The target is a DUF3052 domain-containing protein from Bacteroidota.

Target sequence: MSKPLYLKMGIKEGCKVAVIHPPEDFATFFSNVPFEITWSEDPSEANLVHFFPKNISNLEEKLFVLQDQIDKEGMIWVSWFKKASKIPTDIDEDIIRDTALNLKLVDVKVCSVSDQYSALKLVIRKHLR

Starting minibinder sequence: NEKKRLKSQYRIAVLVVLDASEELAEKAEKSDGNPETARLILRIGLEIMKLITAIYEEEIKKQ

Predicted structure:
Amino acid sequence: MSKPLYLKMGIKEGCKVAVIHPPEDFATFFSNVPFEITWSEDPSEANLVHFFPKNISNLEEKLFVLQDQIDKEGMIWVSWFKKASKIPTDIDEDIIRDTALNLKLVDVKVCSVSDQYSALKLVIRKHLR
Amino acid sequence: NEKKRLKSQYRIAVLVVLDASEELAEKAEKSDGNPETARLILRIGLEIMKLITAIYEEEIKKQ
């Protein structure tokens, strides 16, 4: 059995989570969490930001702002549609990684979010913290 | 002090551009069938934010 998503994403009790552009089924991703997740509308107050970019331009614009909003020890998980979902997208893992590397960010981990989404974990590069 | 004021002004300016570009891109998608218009708006927003950041970085050096 695979790990629950909250463990794969590093969501612990007391963690504040901001979500950007959540899909309609987002709530189903966290059905087995043994504590109440603290949701935030402000990325600057969140320990973890989960971002669902609409297209490459949205990805680039939002990451540019997010990199300066998050805590230096925080994380950004960026989700995109898996190829198996058959949902058209201009976003893939390589594009997210390349965008992050043009900024202050580096990718550290990938995981499956659902049957339709994967996510890539981004953090601020160690020497910039 | 002056550095604190400049940082606050910079953050507000960047967020205003982000909000405006996202709102305009959303409206363009709904009224214009061409998805490239919305993507262009977002790209312009990004370039404006980069310019604002460069100006802020230059101004903070004077402090």
């Amino acid at each position: 059995m695979s790990k629950p998503l909250y463990l794969k994403m590093g969501i612990k009790e007391g963690c504040k989570v901001a979500v950007i552009h959540p899909p309609e089924d987002f709530a189903t991703f966290f059905s087995n969490v043994p504590f109440e997740i603290t949701w935030s509308e402000d990325p600057s107050e969140a320990n973890l930001v989960h971002f669902f970019p609409k297209n490459i331009s949205n990805l680039e614009e939002k990451l540019f702002v997010l990199q300066d909003q998050i805590d230096k020890e925080g994380m950004i998980w960026v989700s995109w549609f898996k190829k198996a979902s058959k949902i058209p997208t201009d976003i893939d893992e390589d594009i997210i990684r390349d965008t992050a590397l043009n900024l202050k960010l580096v990718d550290v981990k990938v995981c499956s979010v659902s049957d339709q989404y994967s996510a890539l974990k981004l953090v601020i590069r160690k020497h910039l913290r | 002090n002056e550095k604190k004021r400049l940082k606050s002004q910079y953050r507000i300016a960047v967020l205003v551009v982000l909000d405006a570009s996202e709102e305009l891109a959303e409206k363009a998608e709904k009224s214009d069938g061409n998805p490239e218009t919305a993507r262009l708006i977002l790209r312009i927003g990004l370039e404006i934010m980069k310019l604002i950041t460069a100006i802020y970085e230059e101004e903070i050096k004077k402090q």

All structures and outcomes here are computed predictions, and none has been tested by experiment.

The first variant changes the binder's arginine 39 to tyrosine, and it is predicted to reduce affinity. In the starting design, which is the baseline, Arg39 on helix 2 makes a backbone hydrogen bond with target Ser57. The variant has no reliable placement on the target, so what the ring does instead is unknown.

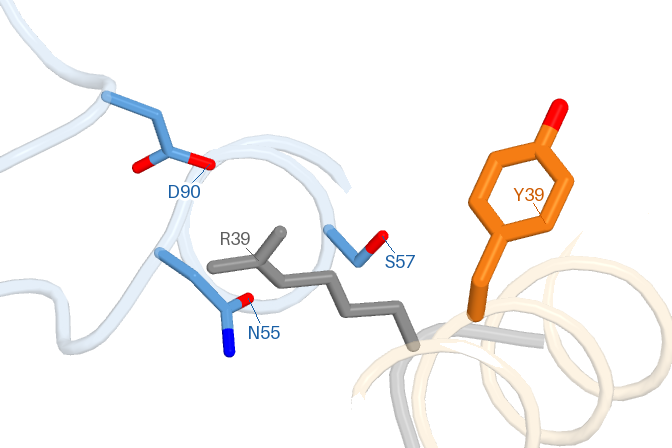
Arginine 39 to tyrosine, overlaid on the earlier pose near target Asn55, Ser57 and Asp90, with the old side chain gray, the new one orange and target residues blue. Each close-up shows one of several predicted models, with close polar atoms joined by dashes; some don't hold up in repeat predictions, and the text doesn't count them.

The modeled complex suggests that leucine 42 to tyrosine leaves binding about the same. Leu42, also on helix 2, rests against target Ser57 and Asn58. Tyrosine keeps both contacts and reaches target Asn55, so there seems to be room for a ring, though the extra bulk brings no clear benefit. Leucine stays.

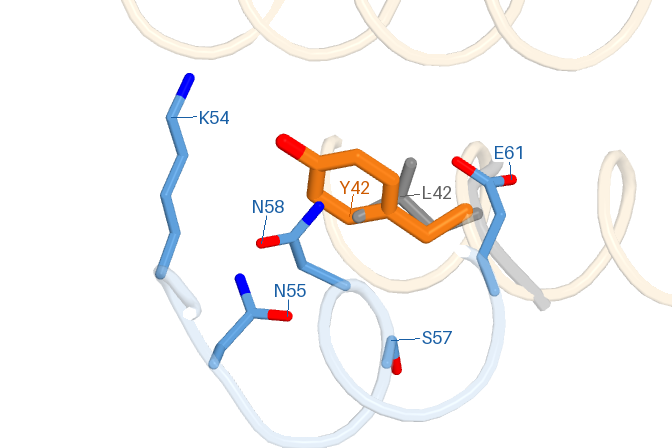
Leucine 42 to tyrosine, with target Lys54, Asn55, Ser57, Asn58 and Glu61.

With leucine 18 to isoleucine and leucine 42 to isoleucine together, predicted binding diminishes. Leu18 on helix 1 lies against target Glu61, Lys62 and Val65, while Leu42 covers target Ser57 and Asn58. The variant cannot be placed with confidence. Isoleucine branches closer to the backbone and may fit these helices less well, but either replacement could be responsible.

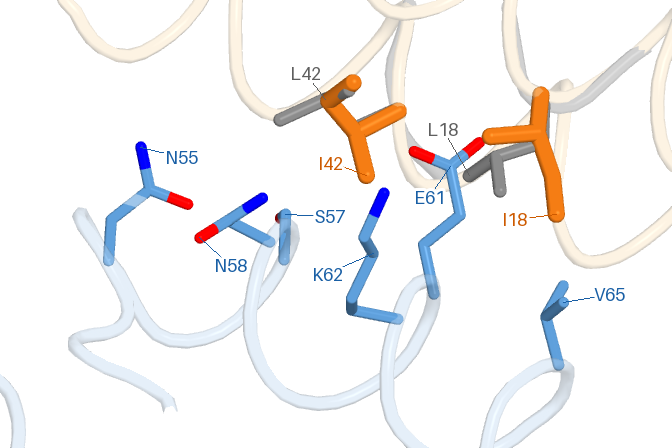
Leucines 18 and 42 to isoleucine, overlaid on the earlier pose beside target Ser57, Asn58, Glu61, Lys62 and Val65.

Lysine 50 to leucine probably impairs recognition of the target, according to the prediction. Lys50 on helix 2 leans on target Phe64, and with leucine the binding mode becomes uncertain. Lysine's long, flexible chain may suit this spot because it can lie along the ring while leaving its charge in water.

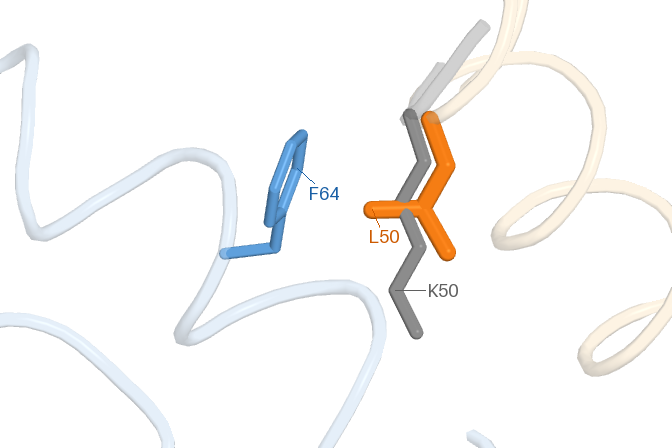
Lysine 50 to leucine, with target Phe64.

Changing glutamate 29 to arginine likely weakens the modeled engagement. Glu29 on helix 1 has no consistent contact with the target, and the variant has no dependable pose, so the contacts do not explain this loss.

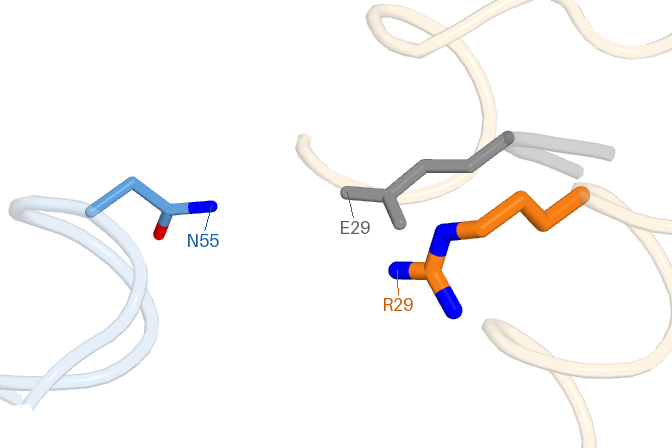
Glutamate 29 to arginine, with target Asn55.

Computationally, the binder carrying glutamate 29 to alanine and lysine 50 to glutamate binds less well than the baseline, and its placement is unresolved. Only Lys50 had a steady partner, target Phe64. A negative charge there may be unwelcome on a target helix that carries Glu60, Glu61 and Asp68, but the two replacements cannot be separated.

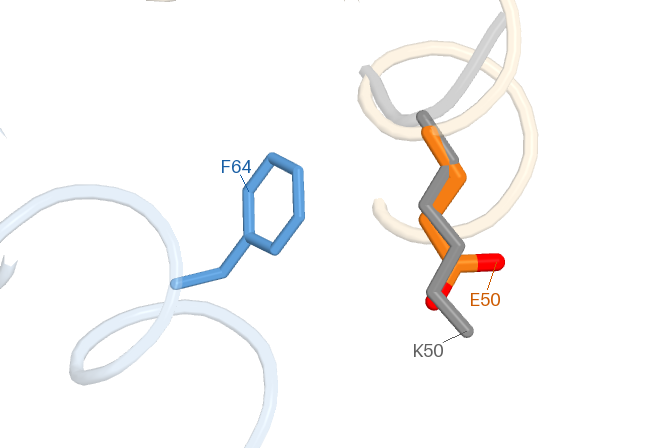
Lysine 50 to glutamate, with target Phe64.

Methionine 49 to lysine is predicted to lower affinity. Met49 on helix 2 touches target Glu61, Phe64 and Val65, whereas the lysine variant finds no convincing pose. Putting a charge against the two hydrophobic residues plausibly costs more than the nearby glutamate can repay.

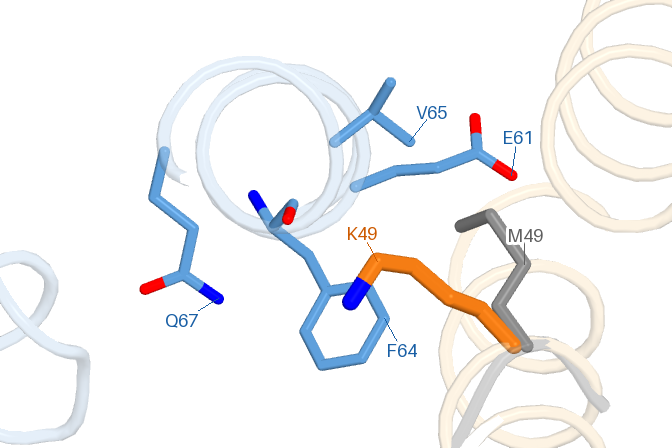
Methionine 49 to lysine, overlaid on the earlier pose beside target Glu61, Phe64, Val65 and Gln67.

In the modeled complex, leucine 18 to serine tightens binding by a large margin. Leucine was pressed against target Glu61, Lys62 and Val65, and serine instead hydrogen bonds to Glu61. Binder Ser21 loses its own bond to that glutamate, while binder Glu22 and Arg39 settle against target Glu61 and Ser57, respectively. A small hydroxyl group seems to suit these charged neighbors better than a bulky hydrocarbon. This variant becomes the baseline.

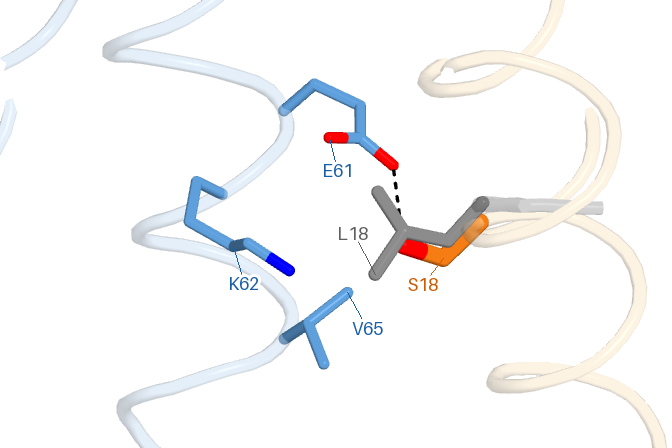
Leucine 18 to serine, with target Glu61, Lys62 and Val65.

Pairing glutamate 22 to valine with methionine 49 to arginine sharply diminishes predicted binding, and no trustworthy pose emerges. Glu22 on helix 1 had a salt bridge to target Lys62, though it also sat near the like charge of target Glu61. Arginine brings another charge to the spot where Met49 met target Phe64 and Val65. That echoes the lysine result, without proving that position 49 is the cause.

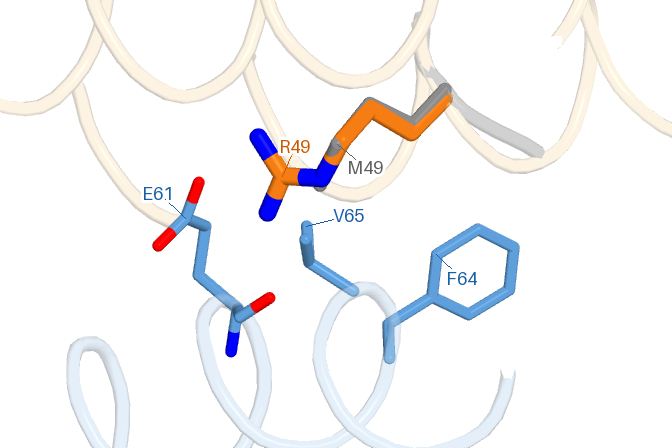
Methionine 49 to arginine, overlaid on the earlier pose beside target Glu61, Phe64 and Val65.

Per the prediction, leucine 42 to tyrosine plus leucine 46 to valine probably impairs recognition. Tyr42 keeps leucine's contacts with target Ser57, Asn58 and Glu61. On the next turn of helix 2, Leu46 touched target Glu60 and Phe64, but the shorter valine meets Glu60 and Glu61 and misses the ring. New salt bridges from binder Glu22 and Glu26 to target Lys54 do not compensate. Since tyrosine alone was neutral earlier, the lost Phe64 contact is the likelier cause.

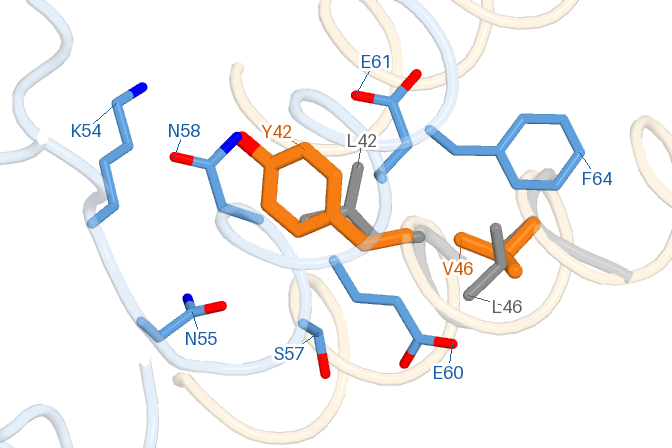
Leucine 42 to tyrosine and leucine 46 to valine, with target Ser57, Asn58, Glu60, Glu61 and Phe64.

With leucine 42 to glutamate, modeled engagement falls off steeply. Leu42 lies against target Ser57, Asn58 and Glu61, and the variant has no well-defined position on the target. Repulsion between the new carboxylate and Glu61 is a reasonable explanation.

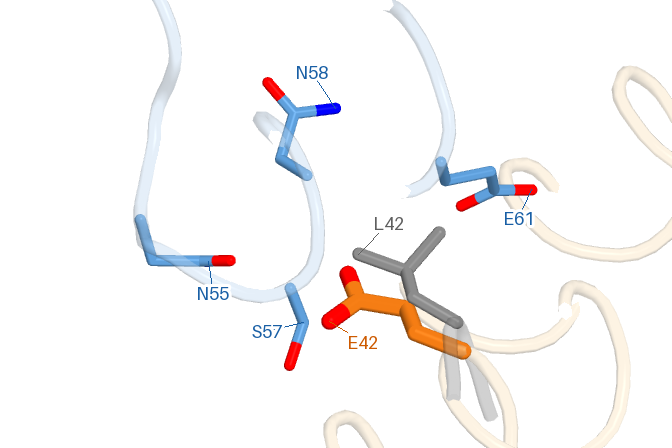
Leucine 42 to glutamate, with target Asn55, Ser57, Asn58 and Glu61.

The binder carrying tyrosine 10 to tryptophan and methionine 49 to alanine is computed to bind better than the baseline. Tyr10 on helix 1 had no steady partner, but the larger tryptophan reaches target Asp68. Ala49 keeps only Phe64 of methionine's three target contacts. Elsewhere, binder Val14 now meets target Val65, and binder Ser18 and Glu22 gain hydrogen bonds to target Lys62 and Asn58, respectively. The pair may let helix 1 sit more snugly, and both replacements carry forward.

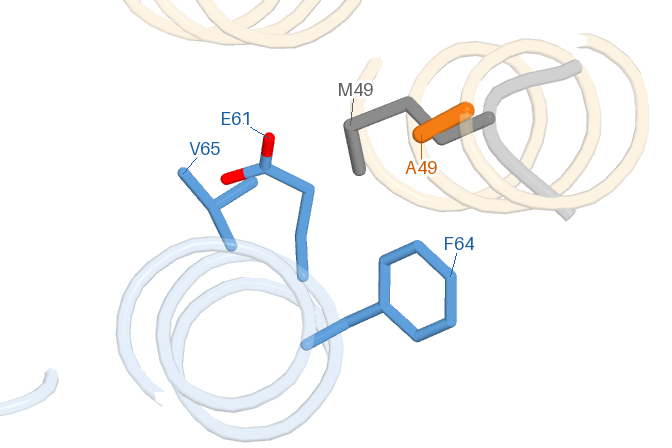
Methionine 49 to alanine, with target Glu61, Phe64 and Val65.

Arginine 43 to serine combined with threonine 53 to lysine is predicted to reduce affinity greatly. Both are on helix 2, where Arg43 only grazes target Ser57 and Thr53 sits against target Phe64. A long, charged lysine might disturb the packing around that ring, but with two replacements and no reliable pose, this remains a guess.

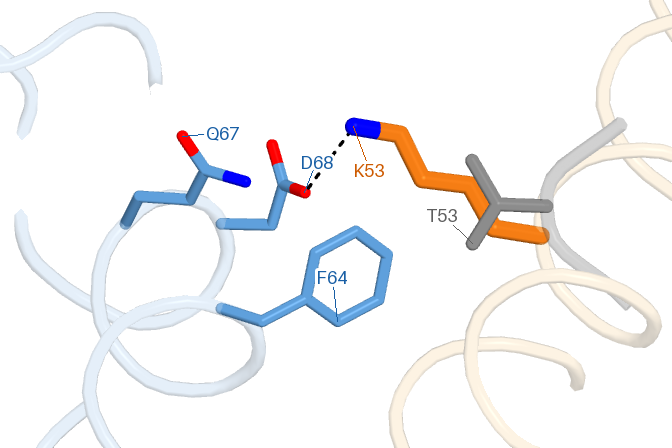
Threonine 53 to lysine, with target Phe64, Gln67 and Asp68.

The modeling suggests that arginine 39 to tyrosine with leucine 46 to serine loosens binding considerably, leaving the placement uncertain. Arg39 now just brushes target Ser57, whereas Leu46 spans target Glu60, Glu61 and Phe64. Serine would offer much less nonpolar surface there, which fits the valine result. However, tyrosine 39 was already unfavorable alone, so both may contribute.

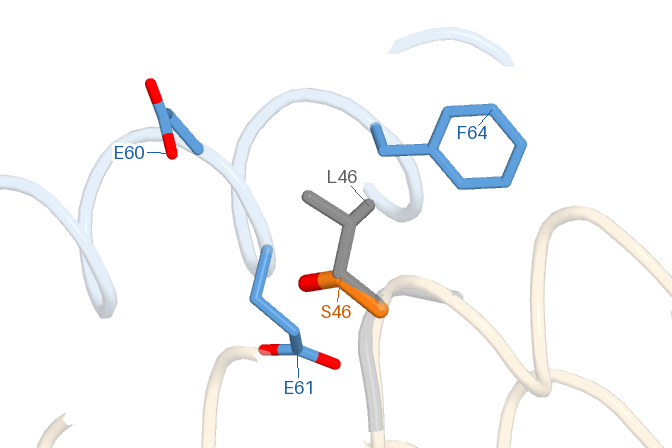
Leucine 46 to serine, overlaid on the earlier pose beside target Glu60, Glu61 and Phe64.

With glutamate 26 to isoleucine and alanine 49 to leucine, predicted binding is roughly preserved. Position 26 on helix 1 trades a salt bridge to target Lys54 for a faint touch, while Leu49 keeps target Phe64 and adds Glu61. Binder Ser21 regains its bond to target Glu61, but binder Ser18 loses its bonds to target Glu61 and Lys62, and binder Glu22 loses target Asn58. Gains and losses may cancel, and the baseline stays.

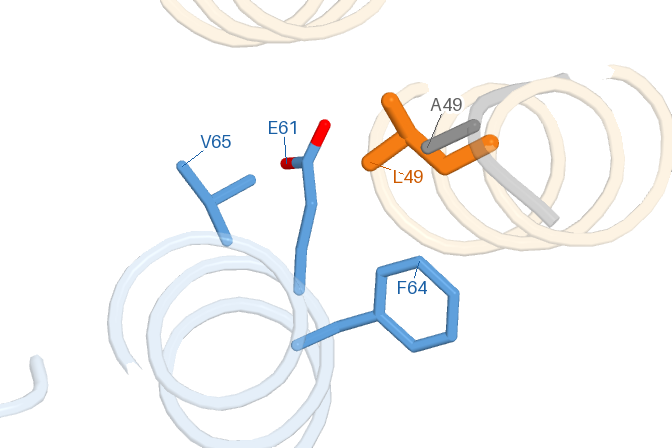
Alanine 49 to leucine, with target Glu61, Phe64 and Val65.

Reverting tryptophan 10 to tyrosine probably impairs recognition severely, per the prediction. Trp10 rests on target Asp68, and tyrosine again makes no lasting contact. This isolates one half of the earlier pair: with Ala49 present, tryptophan matters a great deal, presumably because its larger ring system bridges the gap.

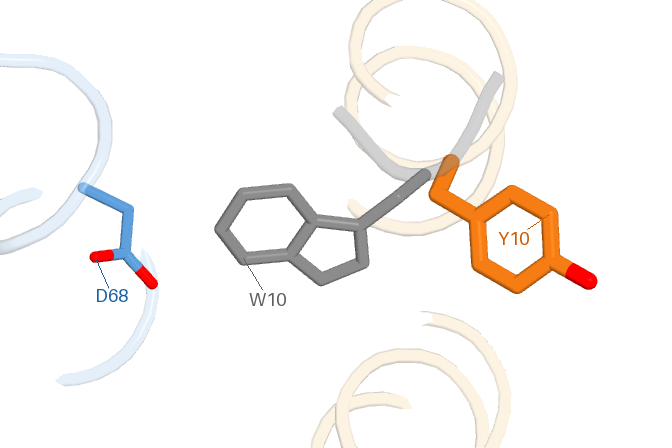
Tryptophan 10 to tyrosine, with target Asp68.

Glutamate 22 to valine together with leucine 42 to histidine likely strengthens the modeled engagement. Val22 simply touches target His21, giving up glutamate's hydrogen bonds to target His21 and Asn58 and its salt bridge to Lys62, but also its closeness to the like charge of Glu61. His42 keeps leucine's contacts with target Ser57 and Asn58 and adds a hydrogen bond to target Glu61, which binder Ser18 lets go. Binder Arg11 and Asp19 form salt bridges to target Glu45 and Lys62, respectively, and binder Leu15 meets target Pro43. This is the new baseline.

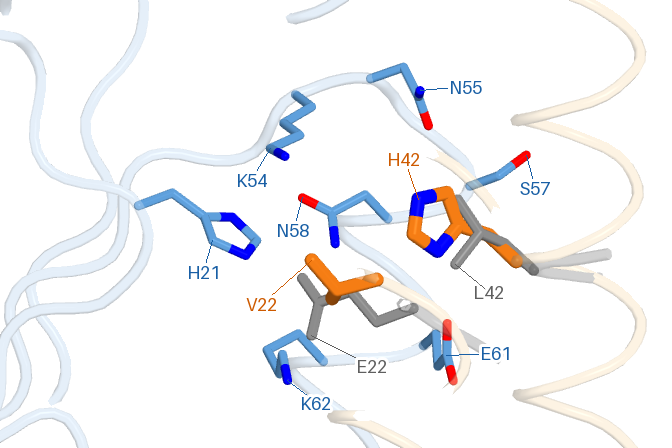
Glutamate 22 to valine and leucine 42 to histidine, with target His21, Ser57, Asn58, Glu61 and Lys62.

Computationally, returning histidine 42 to leucine gives far weaker binding than the baseline, with no confident placement. Leucine cannot supply the hydrogen bond to target Glu61. Histidine therefore appears to drive the preceding gain, probably because it both covers target Ser57 and Asn58 and offers the carboxylate a donor.

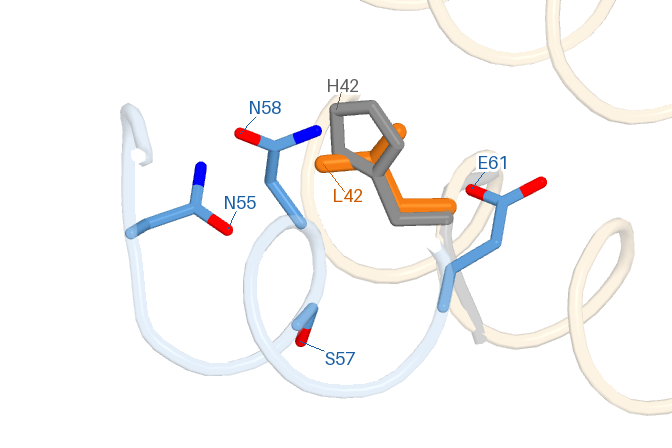
Histidine 42 to leucine, overlaid on the earlier pose beside target Asn55, Ser57, Asn58 and Glu61.

Returning valine 22 to glutamate is predicted to enhance affinity. Where valine only touched target His21, glutamate hydrogen bonds to target His21 and Asn58 and lies against Lys62 in a salt bridge. Binder Asp19 and Glu26 lose their salt bridges to target Lys62 and Lys54, yet the trade is favorable, so valine seems to have been a cost that His42 outweighed. The glutamate is kept.

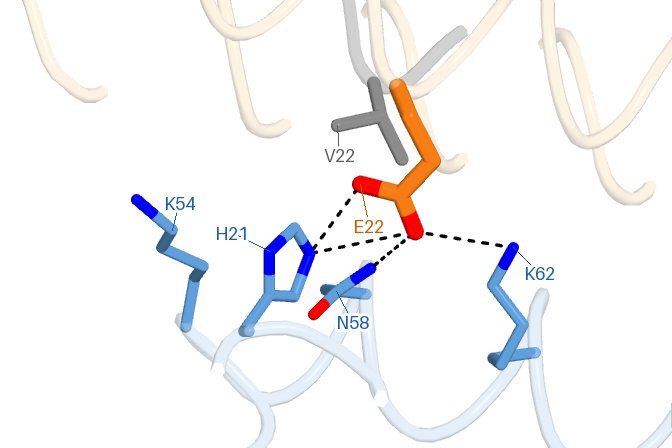
Valine 22 to glutamate, with target His21, Lys54, Asn58 and Lys62.

That variant is the best overall, with a confidently modeled interface and predicted binding far better than at the start. Its net replacements are tyrosine 10 to tryptophan, leucine 18 to serine, leucine 42 to histidine and methionine 49 to alanine.

Final sequence: NEKKRLKSQWRIAVLVVSDASEELAEKAEKSDGNPETARLIHRIGLEIAKLITAIYEEEIKKQ

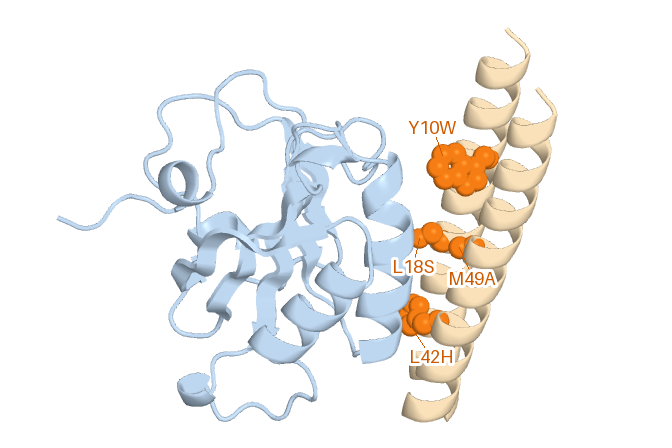
The final complex, with the target pale blue, the binder pale orange and side chains that differ from the start as orange spheres.

The predictions favor a binder that meets the target's charged residues with polar groups and covers its Phe64 with nonpolar surface. On helix 1, that means tryptophan at 10 against target Asp68, a small serine at 18 that bonds to target Lys62 beside Val65, and glutamate at 22 for target His21, Asn58 and Lys62. Binder Arg11, Val14, Leu15 and Ser21 also contact the target, though they were never varied. On helix 2, histidine is preferred at 42, bonding to target Glu61, while Leu46, Ala49, Lys50 and Thr53 surround target Phe64. Position 49 appears to accept nonpolar side chains of several sizes.

The predictions argue against an acid at 42, a positive charge at 49, tyrosine at 10 or 39, and leucine at 18 or 50. Shortening Leu46 or putting lysine at 53 also looks risky, though each was tried only alongside another replacement. Glu29 is best left alone too, for reasons the contacts do not reveal.